Researcher: How does a small protein grip a long helical surface where greasy side chains lie among lysines and other polar groups? The target is a zinc ribbon domain-containing protein from Lachnoclostridium edouardi, possibly one domain of it.

Its sequence is: MAENKTFQKLKMDLSKKVTEINMKTSSFLEITKIRTYIHTLEKEIQELKQQAGEKGYQNWIQKLDQPELEDLEGIYRKIQAREKRIQEQLQAIEQLELQESQVLGHKPKEQEVCFCPNCGAKYTGKVNYCTKCGSKI

The starting 90-residue minibinder is: MEEEDEEFFAELYELAGITRTLLDIIERLMKDFAEEVEKNKDKDPEVIKKILRVYKKKVDYLEKRAQDGLDEMDELLKKLDKVREERRKQ

Here is the predicted structure of the unmutated complex.
């Protein structure tokens, strides 16, 4: 074999390894960014739930009517929007992991999915209640 | 002629070794990064953001250095091809 073919193979093997490592590092960094954003959204949801609980208790003590319910509705809509955003971000992670697996020739890492037993809505990861029908999961 | 080719080959082997070493360092760095993220996963998200910024900078630098090594190997292979082509014309 010509020595140029040997060195071209060595360079090609190294280039392939560089590409694989760049793909792995890029995917992990992006996934870590997304998981951090999800954690921020989860914290905001807990704060909103605390606000709703405090508001609801004050309304109950004061025996307030309809106008205070509209304030609770706004808080609940903010929670729901963040829960939807979390699901979108989990789907983005799933796509990044799928793309990495296809490039590297590995079997895709299976994502944990669950289905609402009442309405059949699909969720990635753990959720306590279905956002579509309200059933406990 | 063979001596001149041996200098090219020695330089190519050295570049390949440097590039492989950079890749090994990146792999170790990413292992350390994953461990640090796991240790801090329950903490304030700002902690993870700081860790991510530090490791991304280090990885980006090392990956650029590794790509430079590949580019230098390509340039050496092109130079060797030119030298051998010129010898055939004589």
């Amino acid at each position: 074999m010509a020595e140029n073919k040997t060195f071209q193979k060595l360079k090609m093997d190294l280039s392939k390894k560089v590409t694989e490592i760049n793909m792995k590092t890029s995917s992990f960094l992006e996934i870590t960014k997304i998981r951090t954003y999800i954690h921020t959204l989860e914290k905001e949801i807990q704060e909103l739930k605390q606000q709703a609980g405090e508001k609801g208790y004050q309304n109950w003590i004061q025996k307030l009517d309809q106008p205070e319910l509209e304030d609770l509705e706004g808080i609940y809509r903010k929670i729901q929007a963040r829960e939807k955003r979390i699901q979108e971000q989990l789907q983005a992670i799933e796509q990044l992991e799928l793309q990495e697996s296809q490039v590297l020739g590995h079997k895709p890492k299976e994502q944990e999915v669950c289905f609402c037993p009442n309405c059949g809505a699909k969720y990635t990861g753990k959720v306590n209640y279905c956002t579509k029908c309200g059933s406990k999961i | 002629m063979e001596e001149e080719d041996e200098e090219f080959f020695a330089e190519l082997y050295e570049l390949a070794g440097i590039t492989r070493t950079l890749l090994d360092i990146i792999e170790r760095l990413m292992k350390d990064f994953a461990e640090e993220v796991e240790k801090n996963k329950d903490k304030d998200p700002e902690v993870i953001k700081k860790i991510l910024r530090v490791y991304k900078k280090k990885v980006d630098y090392l990956e650029k250095r590794a790509q430079d090594g590949l580019d230098e190997m390509d340039e050496l292979l092109k130079k060797l091809d030119k030298v051998r082509e010129e010898r055939r014309k004589q």

Modeller: The binder lays two helices along that surface. All structures and outcomes here are computed, so each verdict rests on a prediction of the interface and not on an experiment.

Researcher: The opening round changes the binder's glutamate 27 to arginine and alanine 34 to valine. What do the originals touch?

Modeller: From the first helix, they meet target Ile21 and Phe28, respectively. The pair comes out far behind in the prediction, with no reliable placement. Charge reversal or crowding could be responsible.

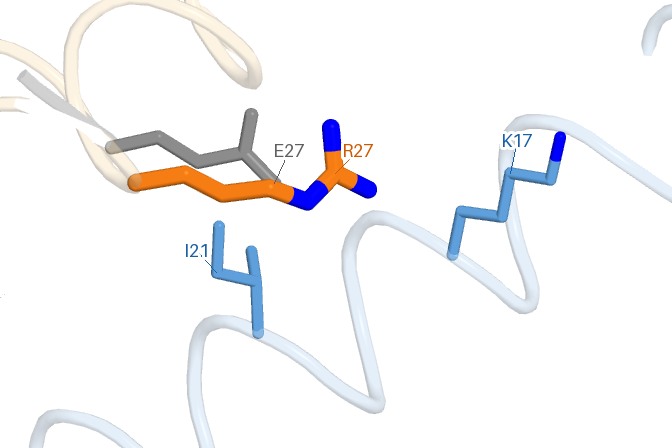
Glutamate 27 to arginine near target Lys17 and Ile21, with the old side chain gray, the new one orange and target residues blue. Dashes in these pictures mark polar contacts in a single prediction; the text goes by what most predictions agree on, which may be fewer bonds.

Researcher: What about glutamate 27 to aspartate with lysine 56 to isoleucine?

Modeller: Glu27 rests against target Ile21, and Lys56, on the second helix, against target Leu29. These mutations are predicted to diminish binding sharply. No clear arrangement emerges to show which matters.

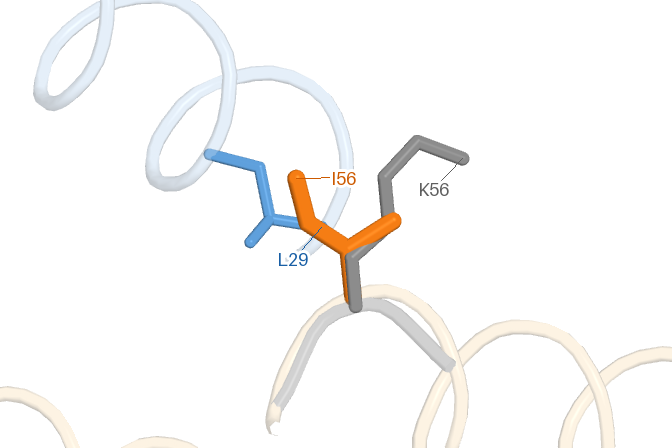
Lysine 56 to isoleucine beside target Leu29, overlaid on the earlier pose.

Researcher: And in the binder's loop, lysine 43 to leucine with aspartate 44 to tryptophan?

Modeller: The originals only graze target His39 and Lys43, respectively. The variant falls far behind in the prediction and cannot be placed with confidence. Such faint contacts don't explain the loss.

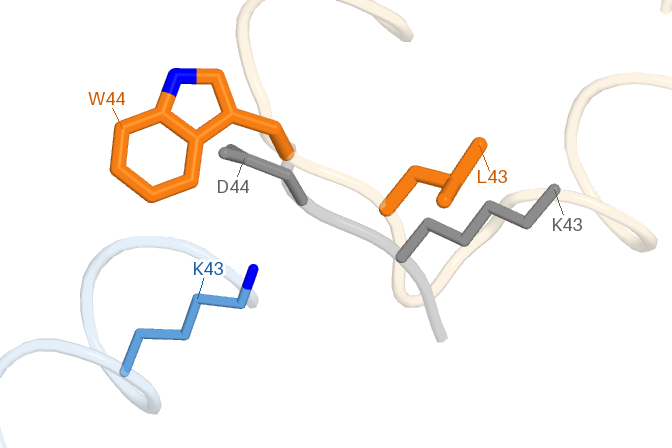
Lysine 43 to leucine and aspartate 44 to tryptophan near the target's Lys43.

Researcher: How does glutamate 27 to aspartate fare alone?

Modeller: Shortening this neighbour of target Ile21 is predicted to diminish binding greatly, leaving the pose uncertain. The charge is unchanged, so I suspect lost reach or aspartate's poorer fit in a helix.

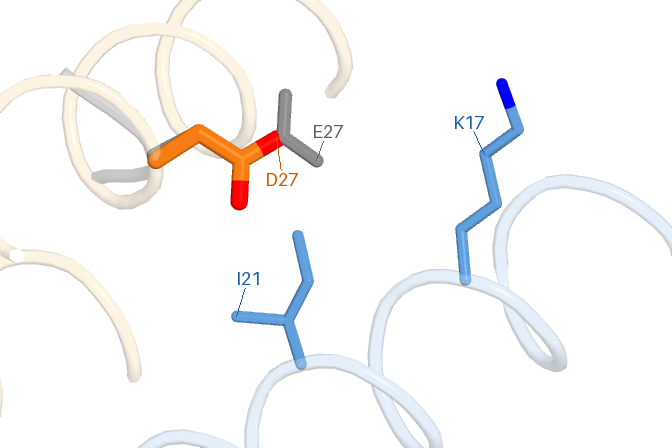
Glutamate 27 to aspartate near target Lys17 and Ile21.

Researcher: Next come arginine 20 to glutamate and arginine 84 to methionine.

Modeller: Arg20, on the first helix, brushes target Leu10 and Leu14. Arg84, on the second, forms a salt bridge with target Glu3 and a hydrogen bond to Asn4. The pair comes out behind in the prediction, without a dependable pose. Methionine cannot replace those polar links, though either mutation may contribute.

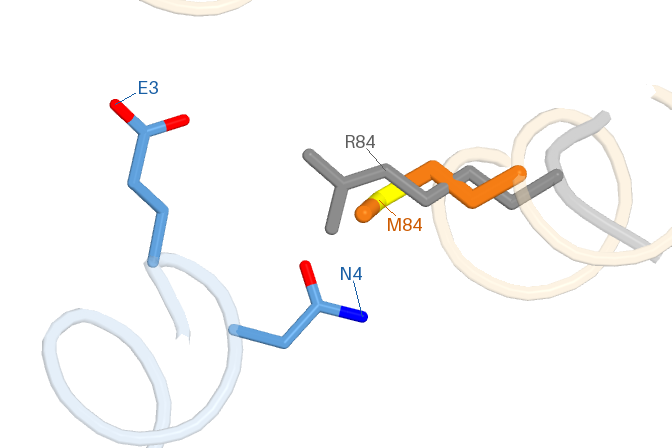
Arginine 84 to methionine by target Glu3 and Asn4, overlaid on the earlier pose.

Researcher: What happens with isoleucine 26 to leucine and aspartate 74 to methionine?

Modeller: Ile26, on the first helix, touches target Ile21, while Asp74, on the second, pairs with target Lys11. The prediction puts this variant far behind, its placement unresolved. Losing the salt bridge is one plausible cause, and altered hydrophobic fit is another.

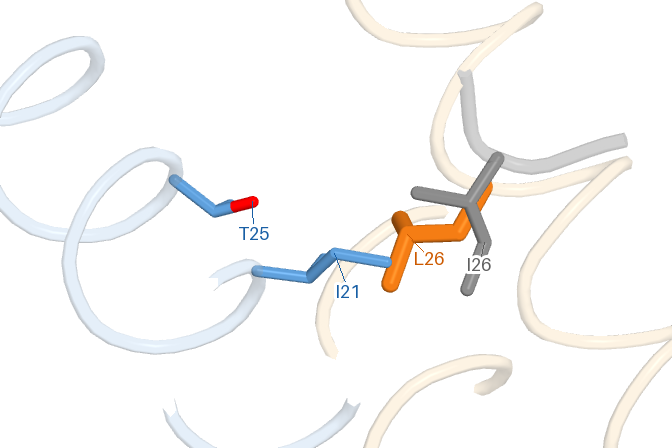
Isoleucine 26 to leucine near target Ile21 and Thr25.

Researcher: And leucine 23 to asparagine with lysine 49 to serine?

Modeller: Leu23, on the first helix, nestles among target Lys17, Val18 and Ile21. Lys49, on the second, meets target Thr36. Together the mutations are predicted to diminish binding, and no trustworthy pose remains. A polar amide probably suits leucine's greasy niche poorly, but its effect isn't isolated.

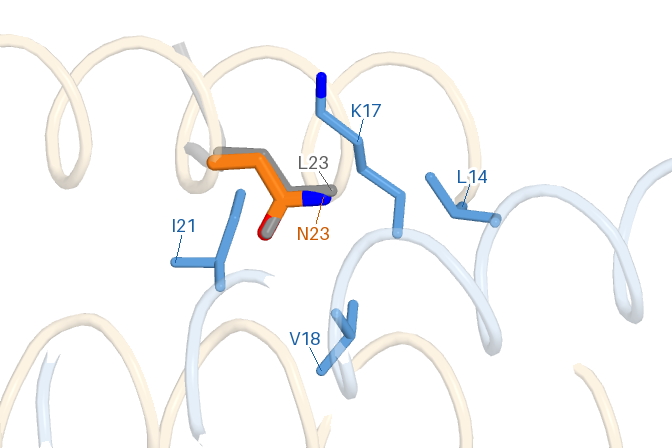
Leucine 23 to asparagine among target Leu14, Lys17, Val18 and Ile21.

Researcher: What about proline 45 to leucine?

Modeller: Pro45 starts the binder's second helix, against target His39 and Lys43. Leucine comes out behind in the prediction, with its contacts uncertain. Proline's rigid ring may help set the turn into that helix.

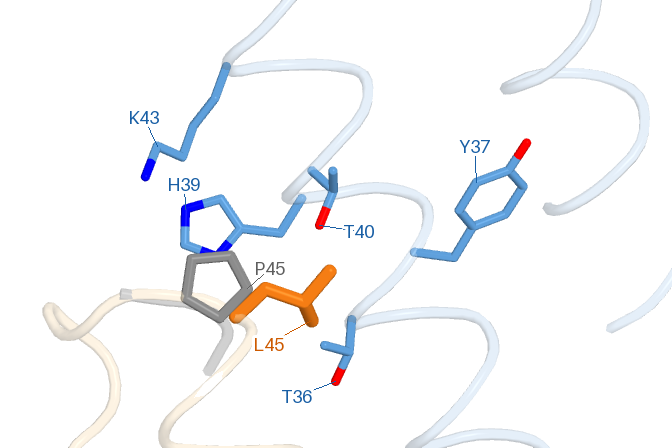
Proline 45 to leucine near target His39, Thr40 and Lys43, overlaid on the earlier pose.

Researcher: Suppose we take glutamate 27 to leucine, next to target Ile21.

Modeller: That is predicted to diminish binding severely, and the binder finds no settled position. Leucine is hydrophobic and favours helices, so those qualities seem insufficient. Alongside aspartate's result, this suggests that both length and negative charge matter.

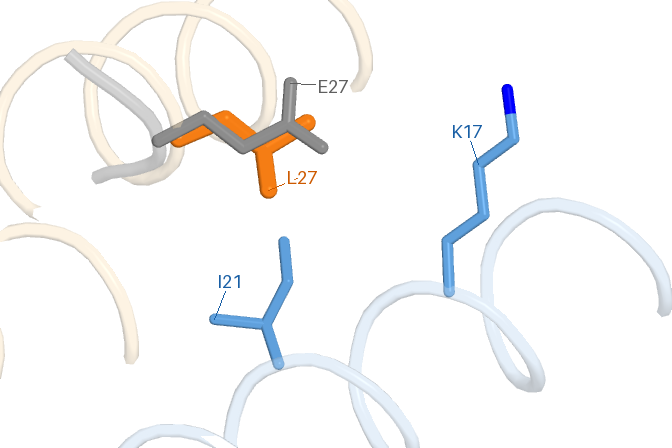
Glutamate 27 to leucine near target Lys17 and Ile21.

Researcher: How about phenylalanine 33 to leucine with leucine 52 to tyrosine?

Modeller: Phe33, on the first helix, contacts target Phe28, Leu29 and Thr32. Leu52, on the second, contacts target Thr32 and Lys33. The variant lands behind in the prediction and docks differently. Leu33 now meets target Phe7, while Tyr52 lies against target Thr6, Phe7 and Leu10 and hydrogen-bonds to the backbone of Glu3 and Phe7. Redistributing bulk may spoil the original fit.

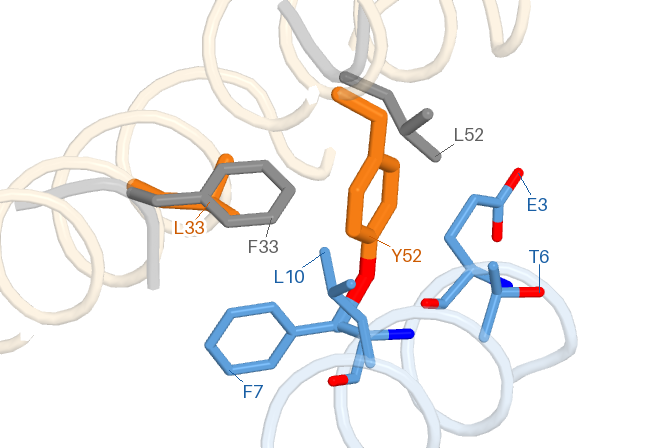
Leucine 52 to tyrosine and phenylalanine 33 to leucine near target Glu3, Thr6, Phe7 and Leu10, with the old binder laid onto the new pose.

Researcher: And phenylalanine 9 to leucine?

Modeller: Early in the first helix, Phe9 leans on target Glu3 and Phe7. The mutation is predicted to diminish binding, with no assured placement. The smaller side chain probably cannot replace the contact between aromatic rings.

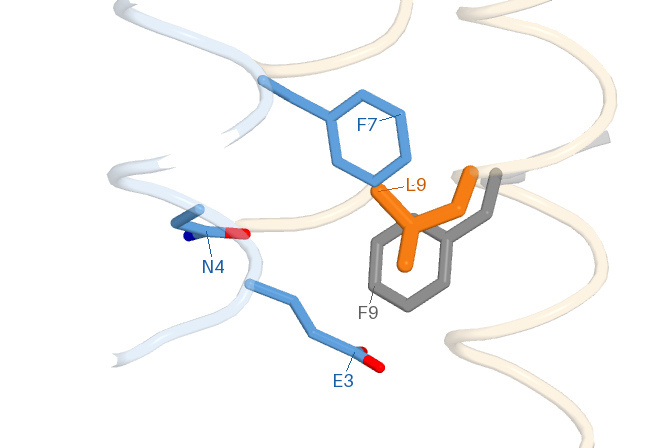
Phenylalanine 9 to leucine by target Glu3, Asn4 and Phe7, overlaid on the earlier pose.

Researcher: What does lysine 41 to isoleucine do?

Modeller: Lys41, in the binder's loop, only skims target His39. Isoleucine comes out far ahead in the prediction, and this variant replaces the start as the working design. Ile41 sits against target Arg35, which also gains a salt bridge from binder Glu38, while binder Lys49 leaves target Thr36. The branched hydrocarbon may support arginine's carbon stem and position its charged tip.

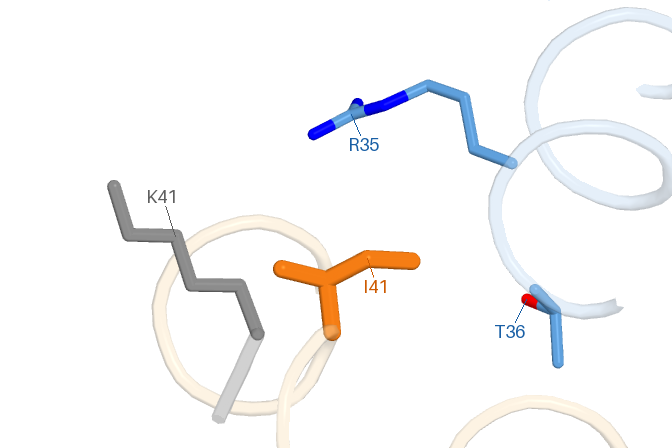
Lysine 41 to isoleucine beside target Arg35 and Thr36.

Researcher: From there, what about isoleucine 41 to threonine with lysine 43 to tyrosine?

Modeller: Ile41 contacts target Arg35, and binder Lys43 grazes target His39 and Lys43. The prediction leaves the pair far behind the working design. Tyr43 reaches target Thr36 and His39, and binder Met30 and Phe33 add contacts, but Thr41 has no consistent partner. The Glu38 bridge disappears, and binder Val37 leaves target Thr32. The gains apparently fail to offset those losses.

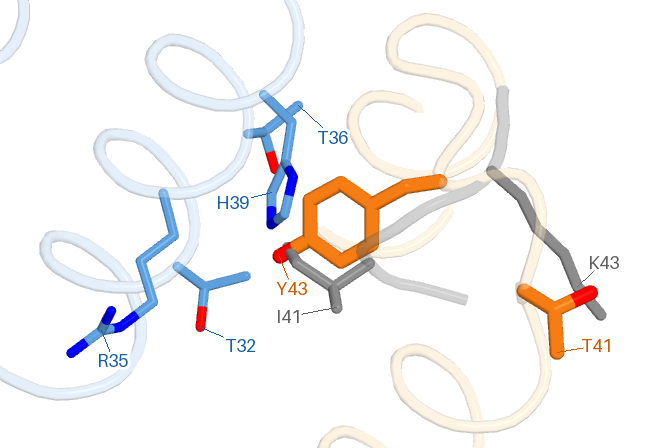
Lysine 43 to tyrosine and isoleucine 41 to threonine near target Thr32, Arg35, Thr36 and His39.

Researcher: And leucine 23 to lysine with glutamate 38 to tryptophan?

Modeller: Leu23 occupies its niche by target Lys17, Val18 and Ile21, and Glu38, late in the first helix, pairs with target Arg35. This round is predicted to diminish binding steeply and yields no credible pose. It puts positive charge near a target lysine and removes a salt bridge, either of which could hurt.

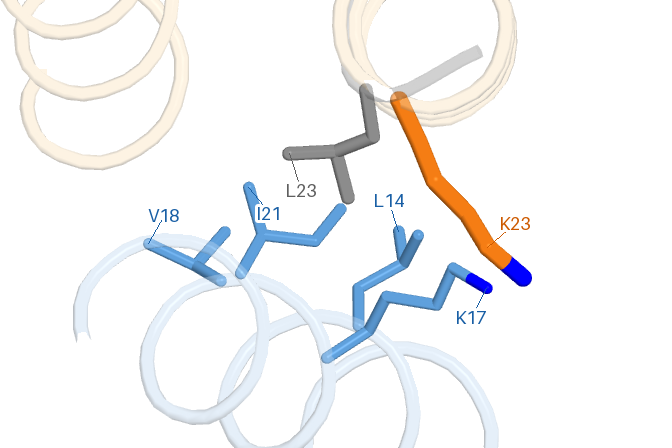
Leucine 23 to lysine among target Leu14, Lys17, Val18 and Ile21, overlaid on the earlier pose.

Researcher: What about arginine 20 to tryptophan with isoleucine 41 to lysine?

Modeller: In the working design, Arg20 lies against target Leu14 and Ile41 against target Arg35. The prediction comes out about level, so neither mutation is kept. Lys41 makes no lasting contact and the Glu38 bridge goes, but Trp20 spans target Leu14 and Lys17. Binder Met30, Phe33 and Val59 also gain contacts around target Leu29 and Thr32. Since Lys41 simply restores the starting residue, tryptophan appears to compensate for losing isoleucine.

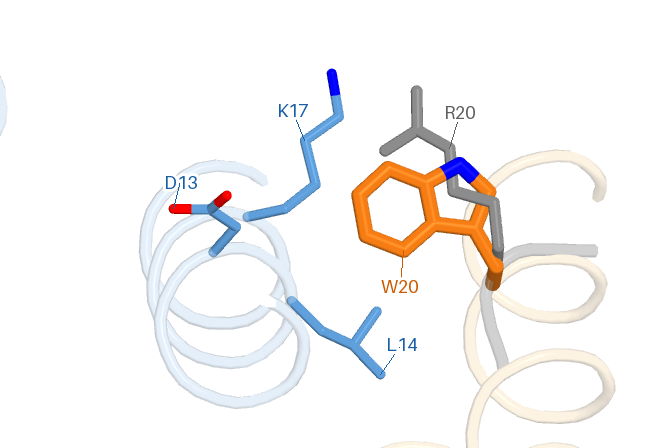
Arginine 20 to tryptophan near target Asp13, Leu14 and Lys17.

Researcher: How do leucine 77 to phenylalanine and arginine 84 to glutamine fare?

Modeller: On the second helix, Leu77 touches target Phe7, while Arg84 now scarcely reaches target Asn4. The pair is predicted to boost binding and joins the working design. Phe77 covers target Asn4, Phe7 and Gln8, and Gln84 hydrogen-bonds to target Asn4. Binder Tyr13 gains a hydrogen bond to target Glu3, while Ile41 and Arg88 reach target Thr36 and Met1, respectively. The broader ring and the neutral amide may both help, but their shares can't be separated.

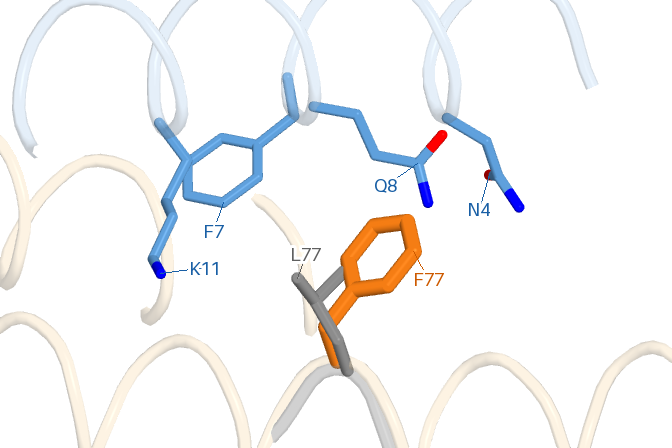
Leucine 77 to phenylalanine among target Asn4, Phe7, Gln8 and Lys11.

Researcher: Which design is best overall?

Modeller: The one carrying lysine 41 to isoleucine, leucine 77 to phenylalanine and arginine 84 to glutamine, which comes out far ahead of the start in the prediction, with a confidently modelled interface.

Its sequence is: MEEEDEEFFAELYELAGITRTLLDIIERLMKDFAEEVEKNIDKDPEVIKKILRVYKKKVDYLEKRAQDGLDEMDELFKKLDKVQEERRKQ

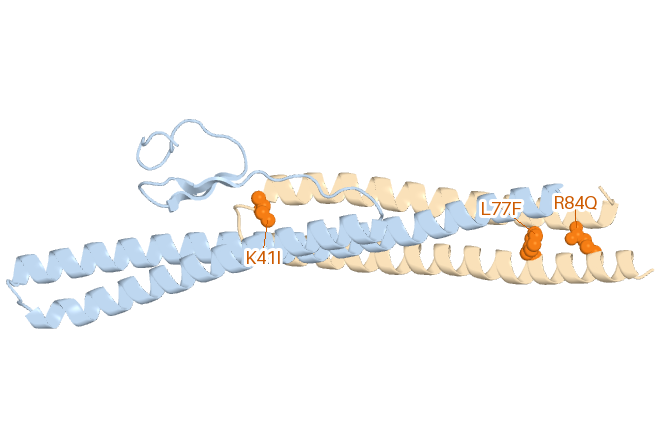
The whole final complex, with the target pale blue, the binder pale orange and side chains that differ from the start as orange spheres.

Researcher: So what does this target want from a binder?

Modeller: The predictions favour a long hydrophobic face with well-placed polar partners. Aromatic Phe9, Tyr13 and Phe77 on the binder gather around target Phe7. Binder Leu23, Ile26, Leu70 and Met73 cover the target's Leu14, Val18 and Ile21, while binder Phe33 and Leu52 meet its Phe28 and Leu29. In the binder's loop, hydrophobic Ile41 is favoured against target Arg35, with Trp20 a possible alternative source of contact elsewhere.

The favoured design also pairs binder Glu27, Glu38 and Asp74 with target Lys17, Arg35 and Lys11, respectively, and binder Gln84 with target Asn4. The predictions argue most directly against shortening binder Glu27 or making it hydrophobic, and against swapping Phe9 or Pro45 for leucine. Less certainly, because those mutations come in pairs, they discourage polar residues at binder position 23 and removing the acids at 38 and 74.